# Mutating a nanobody against an HNH endonuclease

The target is an HNH endonuclease from Pseudomonadota.

Target sequence: MTTEMMALPDPYVPSLDTCVFTEDEKAAIAKAIATQKPWDWKPGGAEEANLVAAKVKIRDLHRARHGDRCCYCRFPLHGGGHFIVDPEHVLPKSLAAYRPLAYTVWNLGIACKRCNMQYKRAKIDFVVDAVSAAALQDSANYRLVHPNFDLYKEHISISIEMNDDVTLIKYTKQPGSEKGPYTYDYFNLKEREVGSFDAAQGLDVPDDLGKGAQEAQELARKFGQ

Starting nanobody, numbered sequentially along the chain: QLQLQESGPGLVKPSETLSLTCTVSGGDSISDIGIWGWIRQPPGKGLEWIGHIFFLGITNYNPSLENRVTISVDTSKNQFSLKLSSVTAADTAVYYCARAGLETPNFDHRGQGTLVTVSS

All structures here are predictions, and computation, not experiment, decides whether a mutation strengthens binding, weakens it or leaves it alone.

## Round 1: Phe55Ile

Phe55Ile underperforms in silico against the starting nanobody, which serves as the template, the best design so far. Phe55, in the binder's CDR2, rests against target loop residues Pro100 and Leu101. The mutant cannot be placed reliably on the target, so its contacts are unknown. Isoleucine is still hydrophobic, but may be too small to replace a broad ring.

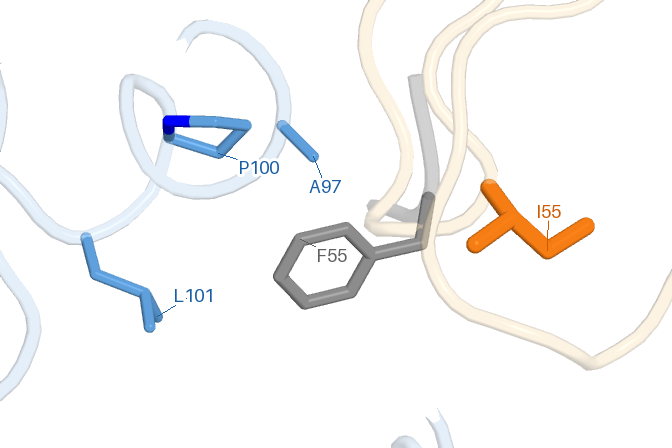
Phe55Ile, with the old side chain in gray, the new one in orange, and target Ala97, Pro100 and Leu101 in blue. In every panel, a dashed line is a polar contact in that particular model; some don't hold up in repeat predictions, and the text doesn't count them.

## Round 2: Asp32Tyr

In CDR1, Asp32Tyr scores below the template. The aspartate only grazes target Val131, Ser132 and Ala133, and the tyrosine version yields no trustworthy model of the complex. A bulky ring may be a poor substitute for a short polar group here.

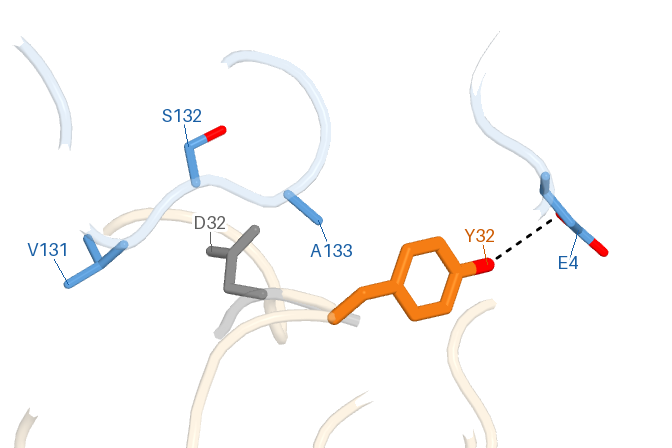
Asp32Tyr beside target Glu4, Val131, Ser132 and Ala133.

## Round 3: Phe55Arg

Phe55Arg also underperforms in silico. It trades the ring lying against target Pro100 and Leu101 for a flexible, positively charged chain, and the binder's placement becomes uncertain. Those nonpolar residues probably offer little in return for burying a charge.

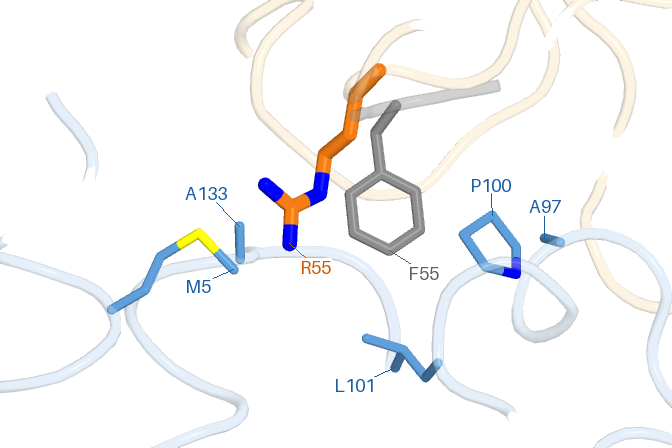
Phe55Arg laid onto the template's pose, with target Met5, Ala97, Pro100, Leu101 and Ala133.

## Round 4: Asp32Pro

With Asp32Pro, the design scores below the template. No dependable structure shows what replaces the aspartate's faint contact with target Val131, Ser132 and Ala133. Proline removes the carboxylate and restricts the backbone, and either could disturb how CDR1 meets the target.

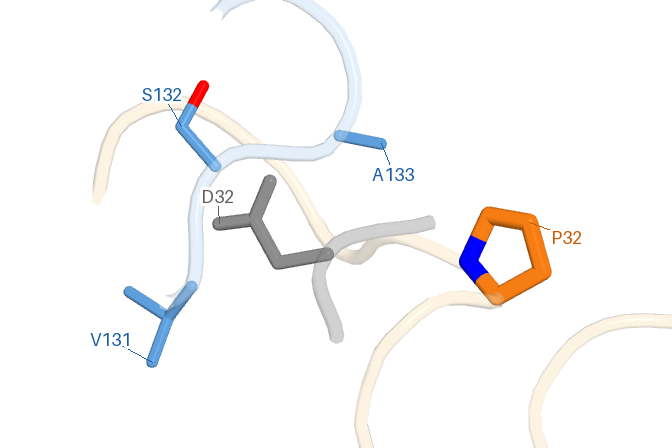
Asp32Pro superimposed on the template's pose, near target Val131, Ser132 and Ala133.

## Round 5: Asn60Trp

The CDR2 mutation Asn60Trp underperforms in silico. Asn60 hydrogen-bonds to the backbone of Ala34, in a target helix, whereas the mutant's binding geometry is unresolved. A large, rigid indole may be unable to reproduce the small amide's bond in the space available.

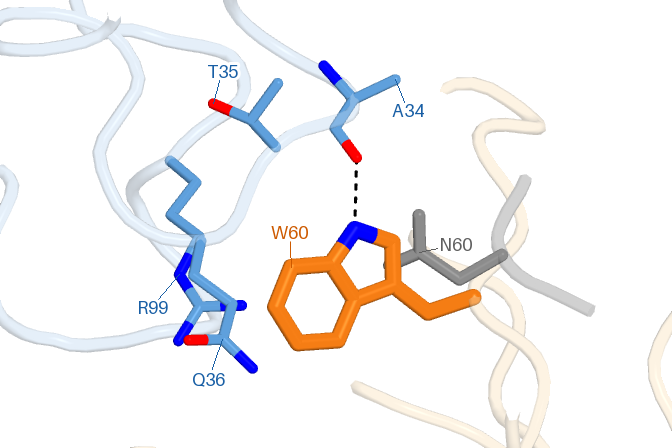
Asn60Trp with target Ala34, Thr35, Gln36 and Arg99.

## Round 6: Asn60Gln

Asn60Gln scores about level with the template, so Asn60 stays. Glutamine preserves the hydrogen bond to the backbone of target Ala34, adds one to the backbone of Thr35, and leans against Ala34. Taken with the tryptophan result, this suggests that an amide suits the spot, while extra reach adds little.

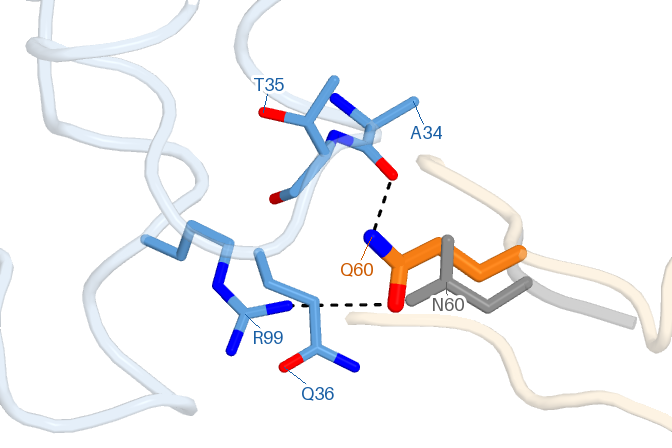
Asn60Gln near target Ala34, Thr35, Gln36 and Arg99.

## Round 7: Asp32Gly

Asp32Gly scores below the template. The side chain that skims target Val131, Ser132 and Ala133 is gone, and the modelled complex is too uncertain to read. With bulky, rigid and flexible replacements all faring worse, the aspartate seems to contribute more than its light contact implies, perhaps through its polarity or by shaping the loop.

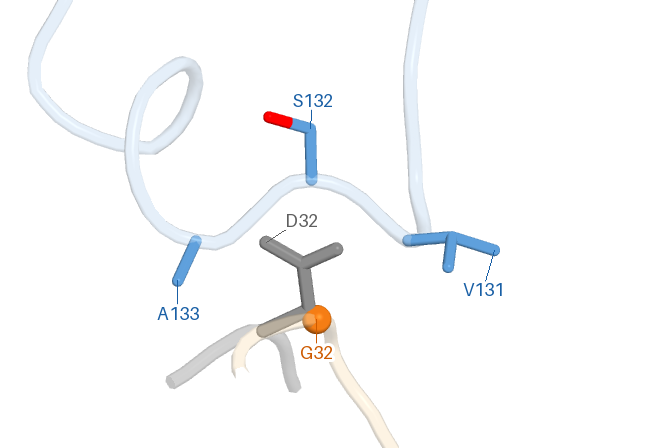
Asp32Gly next to target Val131, Ser132 and Ala133.

## Round 8: Phe54Val

Back in CDR2, Phe54Val underperforms in silico. Phe54 lies across target Ala97, Arg99 and Pro100, where a helix gives way to a loop. The valine mutant has no reliable docked arrangement, but its short side chain probably cannot span that surface.

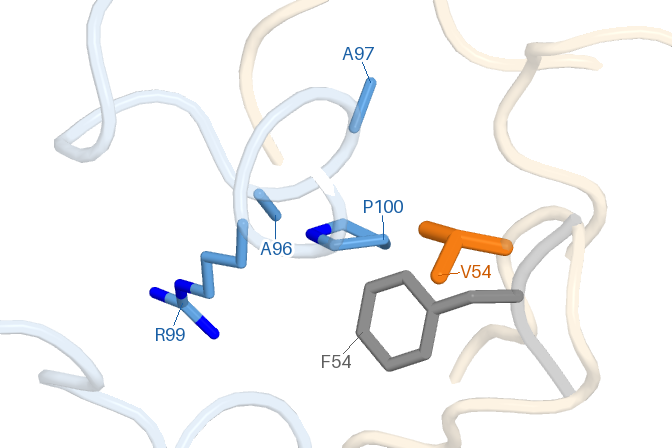
Phe54Val with target Ala96, Ala97, Arg99 and Pro100.

## Round 9: Glu103Met

Glu103Met, in CDR3, roughly ties with the template and is not kept. Glutamate only brushes target Leu95 and Ala96, while methionine settles against Leu95 and Ile124. Binder Asp32 also gains contact with target Val131. Methionine is a reasonable match for its nonpolar neighbors, yet the added contacts bring no clear predicted benefit.

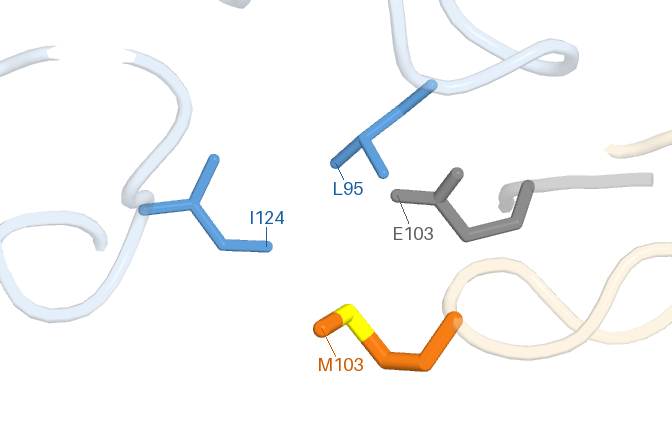
Glu103Met with target Leu95 and Ile124, the old binder laid onto the new pose.

## Round 10: Ile33Val

Ile33Val, in the binder's CDR1, scores far above the template and takes its place. Valine is one carbon smaller but does the same job as isoleucine: it nestles against target Ala97, Tyr98, Val131 and Leu136, and shares a backbone-to-backbone hydrogen bond with Val131.

The difference appears next door. Binder Asp32 now presses against target Val131 and Ser132 and hydrogen-bonds to the backbone of Ala133. A plausible reading is that the smaller side chain lets CDR1 seat more closely, bringing its neighbor into play.

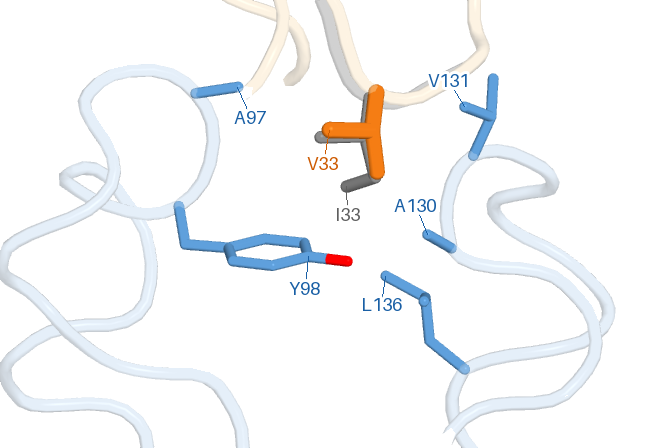
Binder Ile33Val among target Ala97, Tyr98, Ala130, Val131 and Leu136.

## Round 11: Phe55Trp

Phe55Trp outperforms the Val33 template in silico and is carried forward. Before the mutation, Phe55 touches target Pro100, Leu101 and Leu136. Tryptophan keeps Leu101 and Leu136, exchanges Pro100 for Ala133, and hydrogen-bonds to the backbone of Ala97. Its indole offers both a wide aromatic face and an NH donor, a combination that phenylalanine, isoleucine and arginine all lack and that may explain the gain.

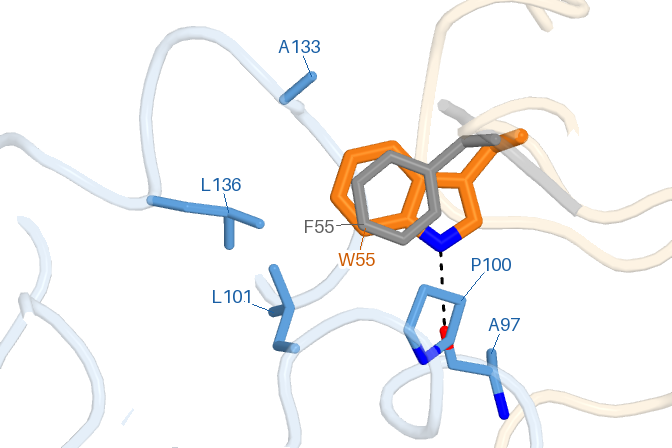
Phe55Trp with target Ala97, Pro100, Leu101, Ala133 and Leu136.

## Round 12: Leu102Ile

Leu102Ile scores on a par with the template, which now carries Ile33Val + Phe55Trp, and leucine is retained. In this template, CDR3's Leu102 sits against target Tyr98. Isoleucine also reaches Leu95, Ala97 and Ala130. The patch appears to accept either hydrophobic shape, and touching more residues is no advantage in itself.

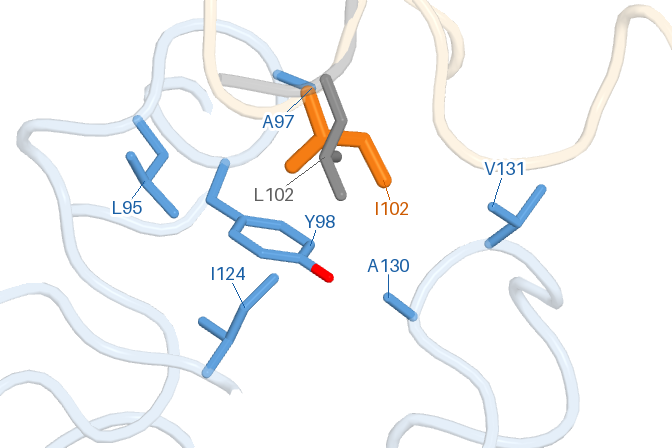
Leu102Ile amid target Leu95, Ala97, Tyr98, Ile124, Ala130 and Val131.

## Round 13: Leu56Phe

Leu56Phe underperforms in silico by a wide margin. Leu56, in CDR2, rests on target Pro100, and phenylalanine keeps that contact while adding Arg99. The contacts alone do not explain such a drop. Possibly another ring beside binder Phe54 and Trp55 is hard for the loop to accommodate.

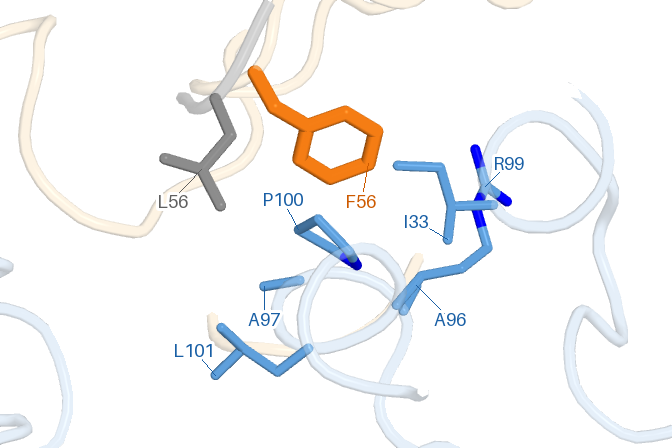
Leu56Phe with target Ile33, Ala96, Ala97, Arg99, Pro100 and Leu101.

## Round 14: Leu56Asn

Leu56Asn scores below the template, so Leu56 remains. Asparagine still meets target Pro100, but contacts shift elsewhere. Binder Asp32 loses its contact with target Ser132 and its hydrogen bond to Ala133, and binder Ile58 parts from target Ala34 as binder Asn60 comes to rest against it. Leucine's size and nonpolar character may help hold the wider interface in register.

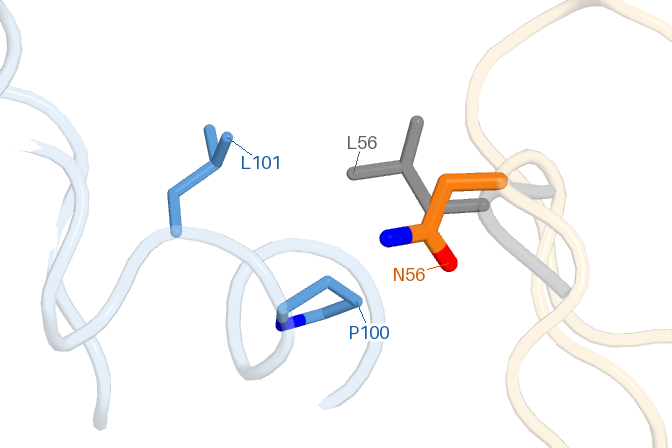
Leu56Asn beside target Pro100 and Leu101.

## Round 15: Pro105Leu

In CDR3, Pro105Leu outperforms the template in silico and is adopted. Proline scarcely reaches Ala96, in a target helix, whereas leucine sits against it. The longer side chain likely covers the alanine's methyl group better, and removing proline's backbone constraint may also help the loop settle.

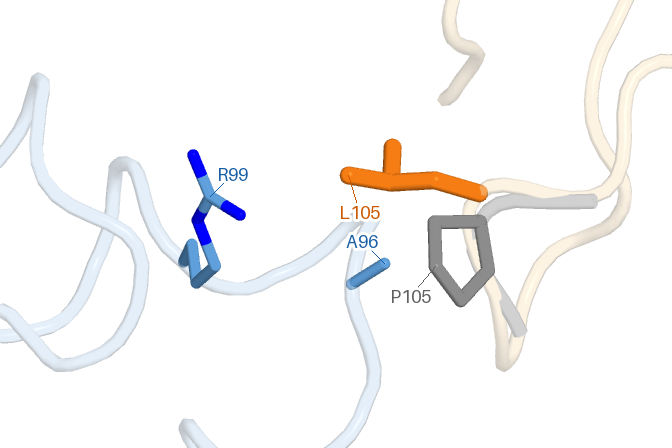
Pro105Leu near target Ala96 and Arg99.

## Ile33Val + Phe55Trp + Pro105Leu

The best design of the series combines Ile33Val + Phe55Trp + Pro105Leu. It scores far above the starting nanobody, and its interface is predicted with confidence.

Final sequence: QLQLQESGPGLVKPSETLSLTCTVSGGDSISDVGIWGWIRQPPGKGLEWIGHIFWLGITNYNPSLENRVTISVDTSKNQFSLKLSSVTAADTAVYYCARAGLETLNFDHRGQGTLVTVSS

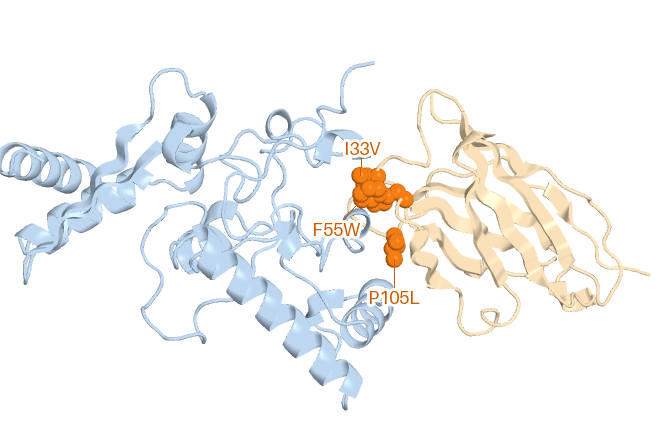
The whole final complex, with the target in pale blue, the binder in pale orange, and the side chains of Ile33Val + Phe55Trp + Pro105Leu as orange spheres.

## What this target wants from a binder

The predictions favor a closely fitted hydrophobic surface over target Leu95 to Leu101 and the neighboring Val131, Ala133 and Leu136, supported by hydrogen bonds to the target's backbone.

In CDR1, they strongly favor valine over isoleucine at binder position 33. Beside it they favor Asp32, which in the final model bonds to the backbone of target Ala133. Tyrosine, proline and glycine all fare worse there, though they are compared only alongside binder Ile33.

In CDR2, the preference is for aromatic rings at 54 and 55, with tryptophan at 55 supplying a bond to target Ala97. Position 56 does best with leucine against target Pro100, and position 60 with an amide, asparagine or glutamine, facing the backbone of target Ala34. Binder Ile58, like Ile35 in CDR1, adds nonpolar contact, but no mutation tests either.

In CDR3, leucine is favored over proline at 105, against target Ala96. Positions 102 and 103 bond to the target through their backbones in the final model, which may be why they tolerate isoleucine and methionine, respectively.

For predicted binding, the things to avoid are a smaller aliphatic residue at 54 or 55, arginine at 55, tryptophan at 60, losing Asp32, and asparagine or especially phenylalanine at 56.